Q: The target is the ubiquitin-like domain-containing protein from Plasmodiophora brassicae.

Target sequence: MGGRGEYLRLKRQKTTVFVHADPEDTIRTVKERLGEAIGVTPEDIRVHRSLDEGNPPLDESLSLVELSIANDVELYFALKIKPDKPPEETGEEAEEETEETWEKPVAELISFGEQLSSST

Starting minibinder: SNSPYIPLQVPKDGKTTIYVIGEVDFMAELLEKVFSEFPGQRKALKFSDSEKEAIKKKISEAKNGDIIEINGFSFKVTKNGKKVKLELIEQ

A: Every structure and every change in binding described here is a computed prediction, not a measurement.

Q: Does T17→P in the binder improve predicted binding, or is it a liability?

A: It's a severe predicted liability. T17, in the binder's first strand, forms backbone hydrogen bonds with target K14 and T16 and rests against target T15. The mutant cannot be placed reliably on the target. Proline lacks a backbone NH and fits strands poorly, so it probably disrupts that pairing.

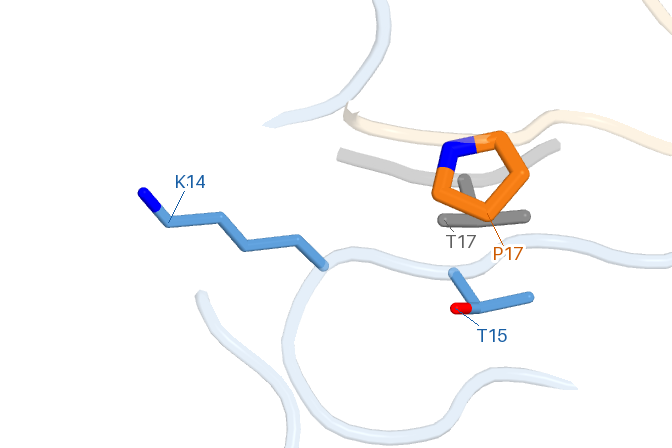
T17→P beside target K14 and T15, with the old side chain gray, the new one orange and target residues blue. In every panel, a dashed line is a polar contact in that particular model; the text goes by what most predictions agree on, which may be fewer bonds.

Q: In the model, does F26→E tighten or loosen the complex?

A: It loosens the modelled complex. F26, in the binder's first helix, lies against target G5 and H20. Glutamate touches target R4 instead, and the binder shifts. This patch seems to prefer a nonpolar side chain.

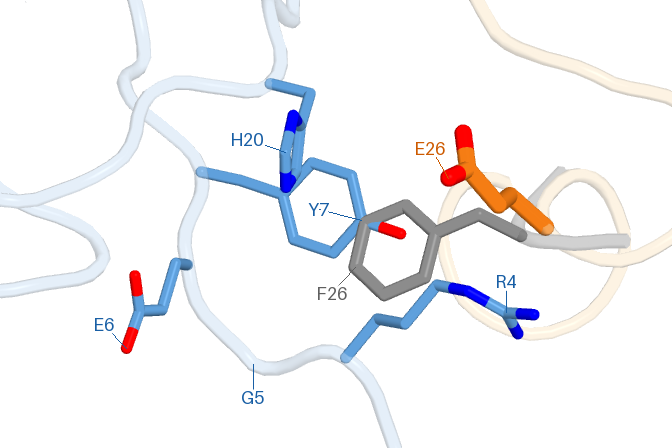
F26→E with target R4, G5 and H20.

Q: What would you expect D13→P + I18→F + I21→T to do to binding strength?

A: Probably weaken it. Loop position 13 has no stable contact either way. In the first strand, phenylalanine at 18 keeps its neighbors and adds target T16. Threonine at 21 retains the backbone bond to target F18 but loses the packing against V19, E36 and A37. That loss is a plausible cause, though the three replacements aren't separated.

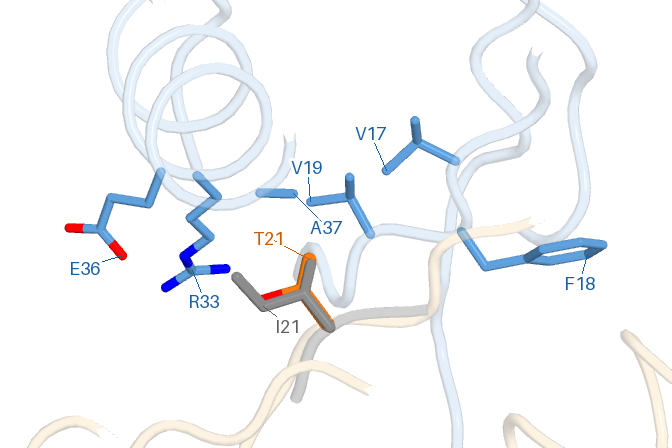
I21→T with target F18, V19, E36 and A37.

Q: Is F38→I a predicted improvement or a liability?

A: Neither; it's neutral in the model, so the starting design remains the baseline. This loop position loses touch with target F112, as do binder P39 and L88, while binder R42 picks it up in a shifted pose. The original contacts with F112 appear dispensable.

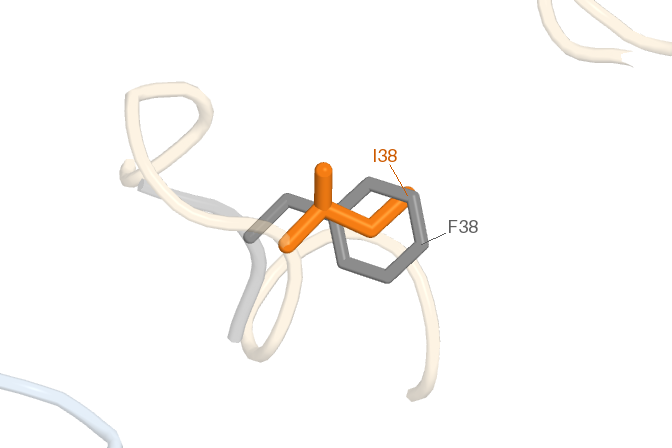
F38→I with the old binder overlaid on the new pose and no target residue near enough to draw.

Q: Is the modelled complex tighter or looser with P11→D + Y19→L + F38→K?

A: It's predicted to be looser. Aspartate at loop position 11 approaches the like-charged target E108. Leucine at 19 preserves the strand pairing and the contact with target V17, but trades tyrosine's contacts with T15 and I38 for A37. Lysine at 38 leaves target F112. Repulsion and poorer strand packing could both contribute.

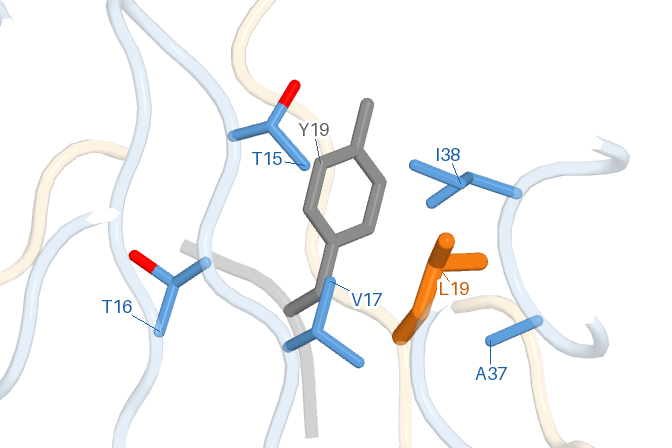
Y19→L with target T15, V17, A37 and I38.

Q: What effect on binding, if any, do you expect from Y19→F + F26→E + E90→Q?

A: Probably a sharp weakening. No dependable bound structure emerges. The replacements remove Y19's hydroxyl, put a charge where F26 meets target G5 and H20, and neutralize E90, a loop residue that only grazes target F112. F26→E alone costs less, so the others seem to add to the harm, though the contacts don't show how.

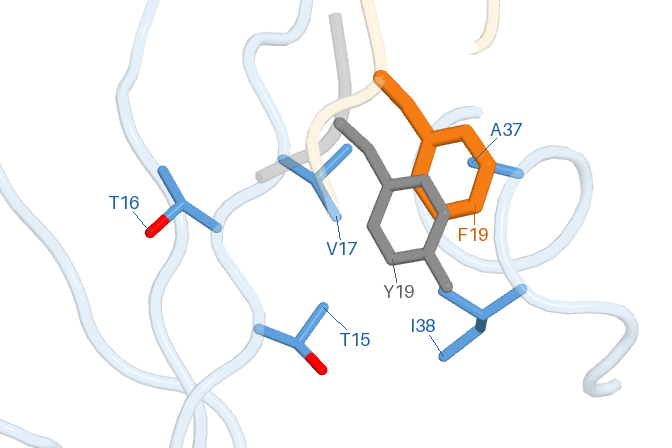
Y19→F with target T15, V17 and I38.

Q: Does K33→R help or hurt predicted binding?

A: It improves predicted binding and becomes the baseline. Lysine at this helix position touches only target Y7. Arginine keeps that contact, reaches target R9 and forms a salt bridge with target D72. Its broad, flat charged group probably gains enough to offset sitting near the positive R9.

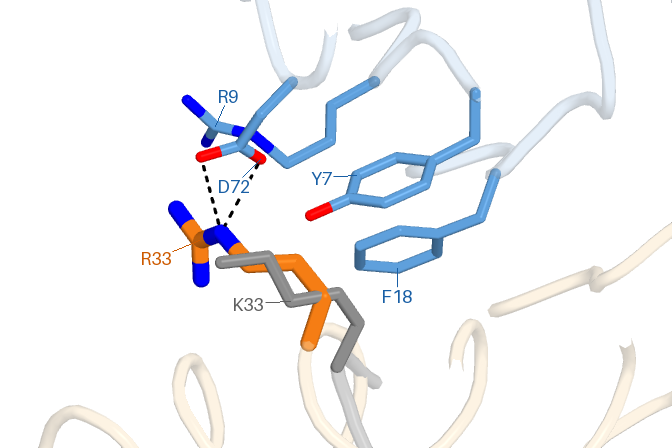
K33→R with target Y7, R9 and D72.

Q: In the model, does Q9→F + P11→L + Y19→V tighten or loosen the complex?

A: It loosens the modelled complex greatly, leaving no trustworthy pose. In the baseline, loop residues Q9 and P11 have little or no contact, whereas Y19 spans target T15, V17 and I38. Valine may be too short for that surface, but the loop replacements could share the blame.

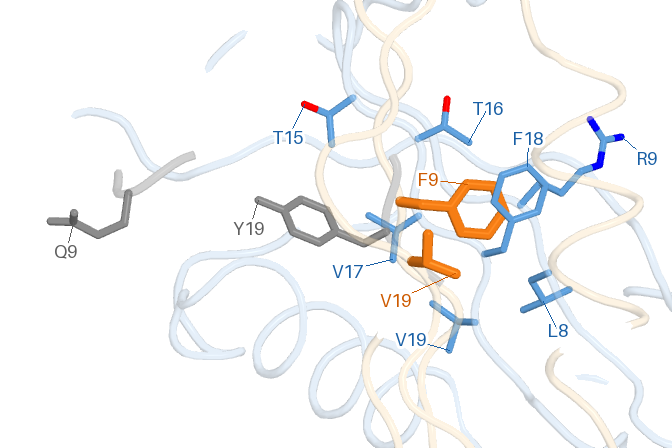
Y19→V + Q9→F overlaid on the baseline's pose, with target L8, R9, T15 and V17.

Q: What would you expect K83→R to do to binding strength?

A: Probably strengthen it, and it joins K33→R in the baseline. Lysine here, in the binder's fourth strand, already forms a salt bridge with target E36. Arginine keeps the bridge and also packs against E36 and R33 of the target's helix. That extra contact may outweigh the nearby like charge.

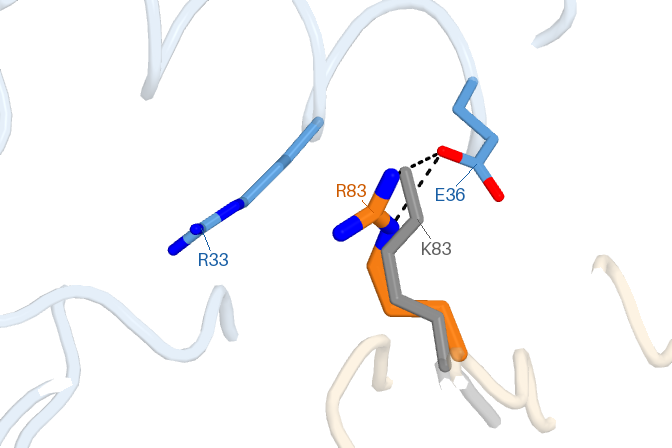
K83→R with target R33 and E36.

Q: Does the binder replacement R33→I improve predicted binding, or is it a liability?

A: It's a predicted liability. Isoleucine sits against target Y7 and F18 but gives up the contact with R9 and the salt bridge to D72. Hydrophobic packing apparently cannot substitute for arginine's reach and charge.

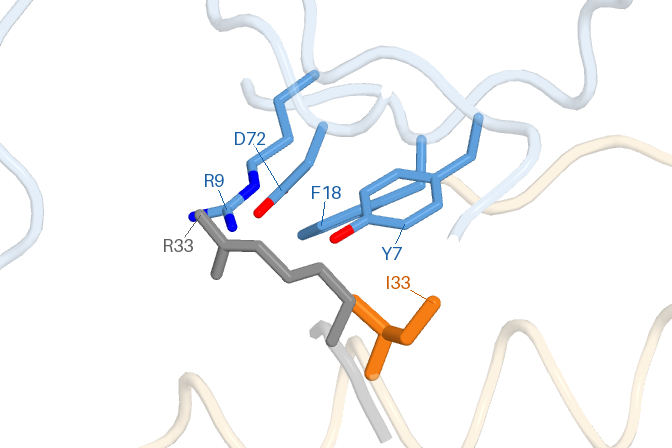
R33→I with target Y7, R9, F18 and D72.

Q: Does N80→G make the computed complex tighter or looser?

A: The computed complex is looser. N80, in the binder's third strand, touches target E36 and hydrogen-bonds to it. Glycine has no side chain to do either, and may also make the strand more flexible. Contacts gained elsewhere as the binder shifts don't appear to compensate.

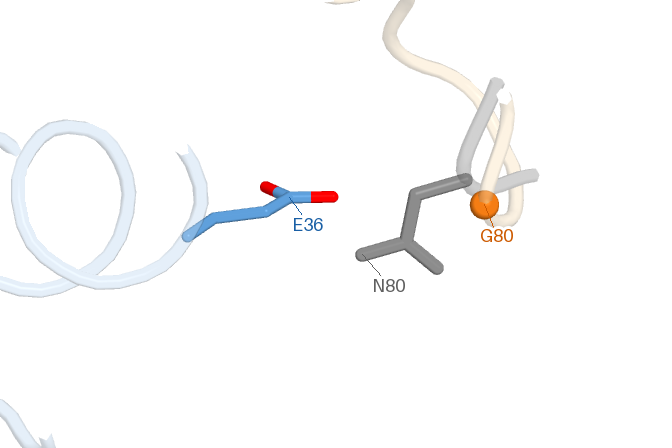
N80→G with target E36.

Q: How would you expect E23→F to affect binding, if at all?

A: It probably weakens it. E23, in the loop after the binder's first strand, touches target M1, while phenylalanine lies against target H20 instead. That exchange doesn't clearly explain the result.

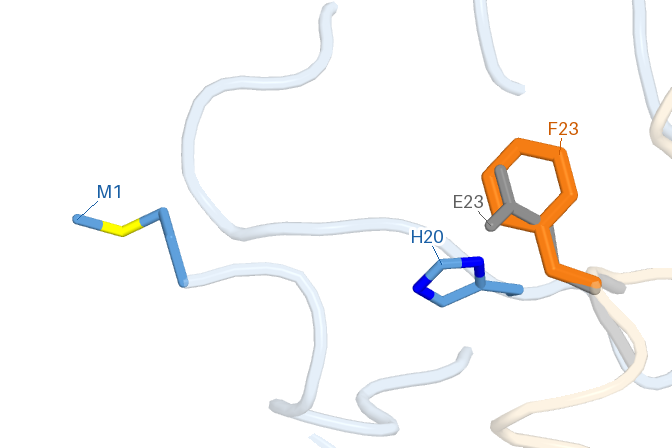
E23→F with target M1 and H20.

Q: Is L8→F an asset or a liability for predicted binding?

A: Neither; predicted binding is about the same. Neither side chain makes lasting contact with the target from this loop. Binder R33 gains a hydrogen bond to target Y7 without evident benefit, and the baseline stands.

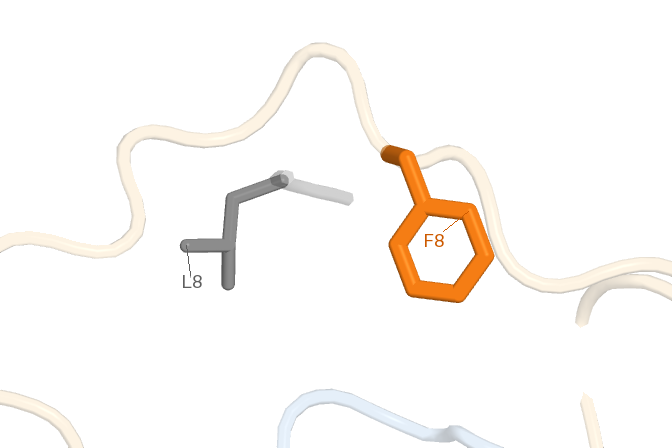
L8→F with the old binder overlaid on the new pose and no target residue within drawing range.

Q: In the model, does T17→N + F26→I + L30→V tighten or loosen the complex?

A: It tightens the modelled complex, and all three enter the baseline. Asparagine at 17 keeps the backbone pairing and adds a hydrogen bond to target T15. In the helix, I26 still covers target G5 and H20, though no longer R4, and V30 keeps leucine's contacts with target Y7 and F18. The binder shifts, bringing its I21 against target R33 and taking its I18 and F38 off target F112. The new bond or a better fit of the smaller helix residues could be responsible; no replacement can be credited alone.

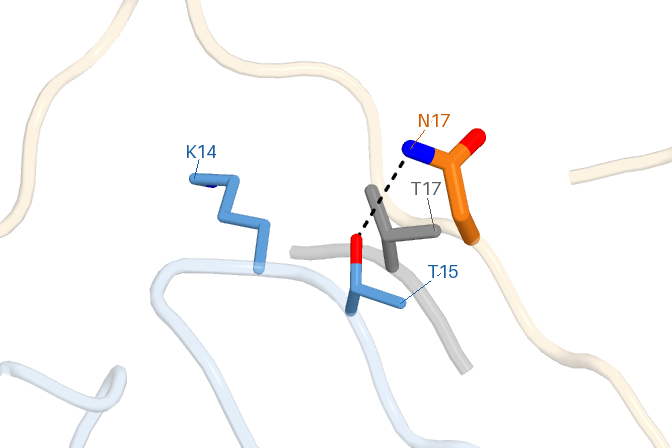
T17→N with target K14 and T15.

Q: What do you expect E23→D + R42→Q + K85→P to do to binding?

A: Probably weaken it. In this baseline E23 touches target H20 and makes a backbone hydrogen bond to it, and aspartate does neither. Proline at 85, in the fourth strand, still touches target A37 but loses lysine's hydrogen bond to its backbone. Loop position 42 has no stable contact before or after. Binder N17's bond to target T15 and V30's packing also disappear, so the cost may be spread widely.

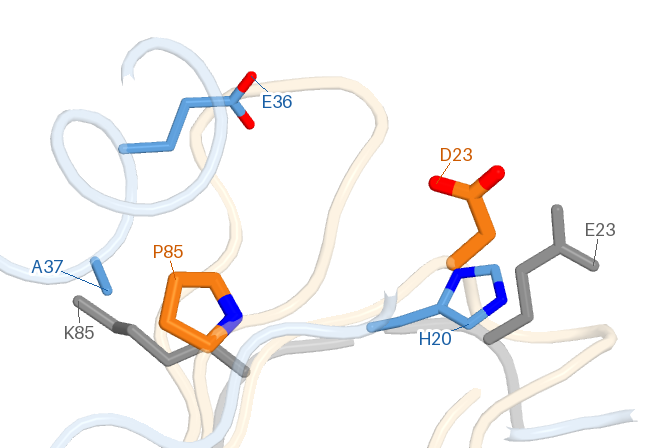
K85→P + E23→D with target H20, E36 and A37.

Q: Does V34→K improve predicted binding, or count against it?

A: It's a major predicted liability. V34, in the binder's helix, rests on target F18. Lysine still touches F18 and even gains a salt bridge with target D72, but brings its charge close to target R9, which binder R33 stops contacting. The likely trouble is a long, charged side chain crowding a spot suited to a small hydrophobic one.

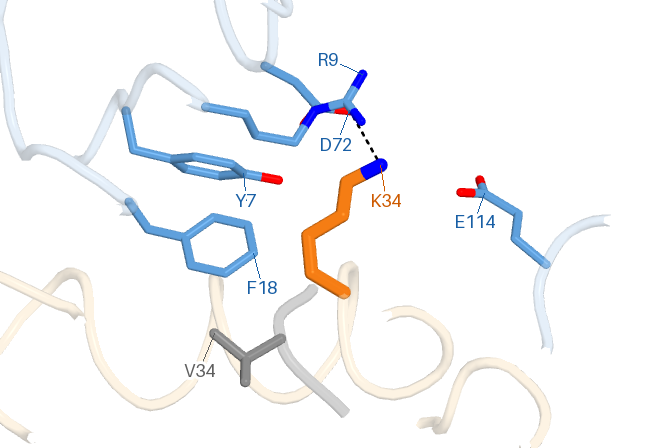
V34→K with target Y7, R9, F18 and D72.

Q: Does T16→L in the binder tighten or loosen the modelled complex?

A: Neither; predicted binding is essentially unchanged, although the pose shifts. Threonine and leucine both merely brush target K14 from this loop, so the added hydrophobic surface seems to go unused. The baseline keeps threonine.

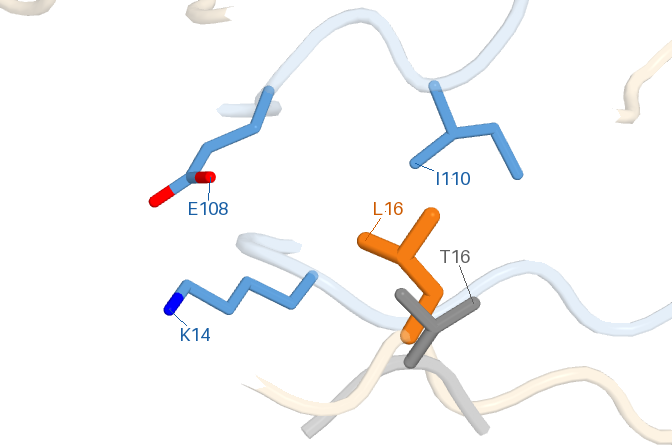
T16→L with target K14, E108 and I110.

Q: What would you expect of binding with T16→W + I21→E + E23→S?

A: Probably a large drop in strength. Tryptophan reaches target K14, E108 and I110, and serine hydrogen-bonds to target H20. Glutamate at 21 keeps its backbone bonds but loses isoleucine's packing against target V19, E36 and A37, while binder R83 loses its salt bridge to E36. An acid in a largely nonpolar site beside another acid is the leading suspect.

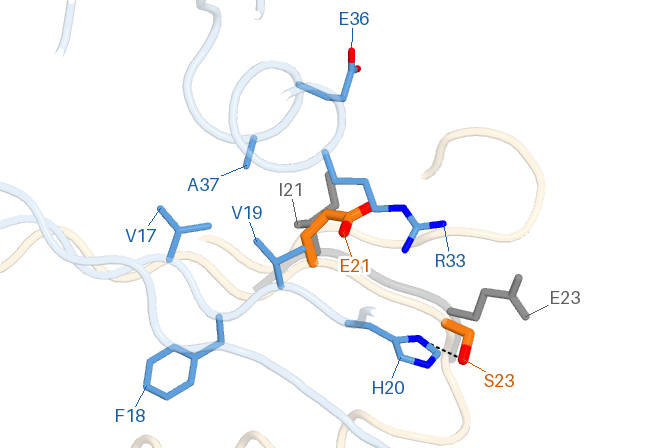
I21→E + E23→S with target V19, H20, R33, E36 and A37.

Q: Is T16→W alone a predicted improvement or a liability?

A: Neither; it's predicted to be neutral and isn't carried forward. Tryptophan rests on target I110, where threonine only skims K14, to no clear advantage. This suggests that the previous mutant's loss comes from I21→E, E23→S or the combination.

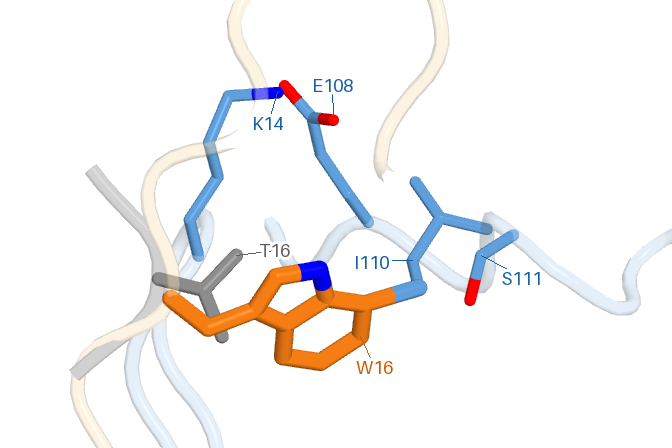
T16→W with target K14, E108, I110 and S111.

Q: Which design comes out best overall?

A: The one carrying T17→N + F26→I + L30→V + K33→R + K83→R. It is predicted to bind far better than the starting design, and its interface is modelled with confidence.

Final sequence: SNSPYIPLQVPKDGKTNIYVIGEVDIMAEVLERVFSEFPGQRKALKFSDSEKEAIKKKISEAKNGDIIEINGFSFKVTKNGKRVKLELIEQ

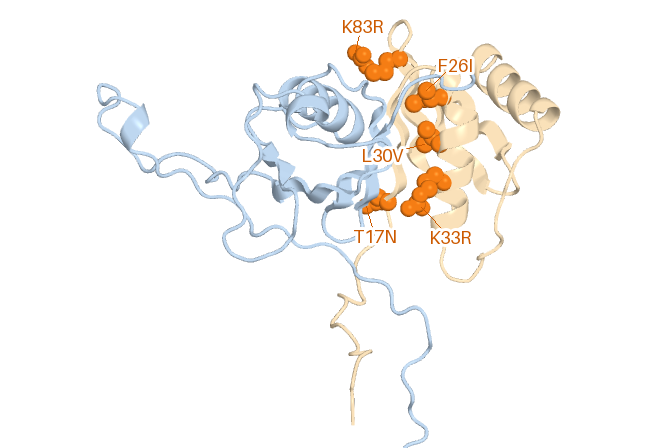
The whole final complex, with the target pale blue, the binder pale orange and side chains that differ from the start as orange spheres.

Q: What does this target want from a binder?

A: The predictions favor a binder strand, positions 17 to 21, that pairs its backbone with target K14, T16, F18 and H20. Asparagine fits at 17, where it can hydrogen-bond to target T15. Tyrosine at 19 and isoleucine at 21 cover the nonpolar surface between the target's strand and helix. Every mutant altering either fares worse, though always with other replacements present.

On the binder's helix, they favor nonpolar side chains at 26, 30 and 34, facing target G5, H20, Y7 and F18. Beside these, arginine at 33 reaches target D72, and binder E37 pairs with target R9 and K11. Against the target's helix, they favor asparagine at 80 and arginine at 83, both engaging E36, while binder K85 bonds to the backbone of A37. Glutamate remains the preferred residue at 23, next to target H20.

They disfavor proline in the pairing strand, glutamate at 26 and probably 21, lysine at 34, and removing the polar side chains at 33 or 80. Swapping in hydrophobic residues at binder loop positions 8, 16 and 38 brings no predicted gain.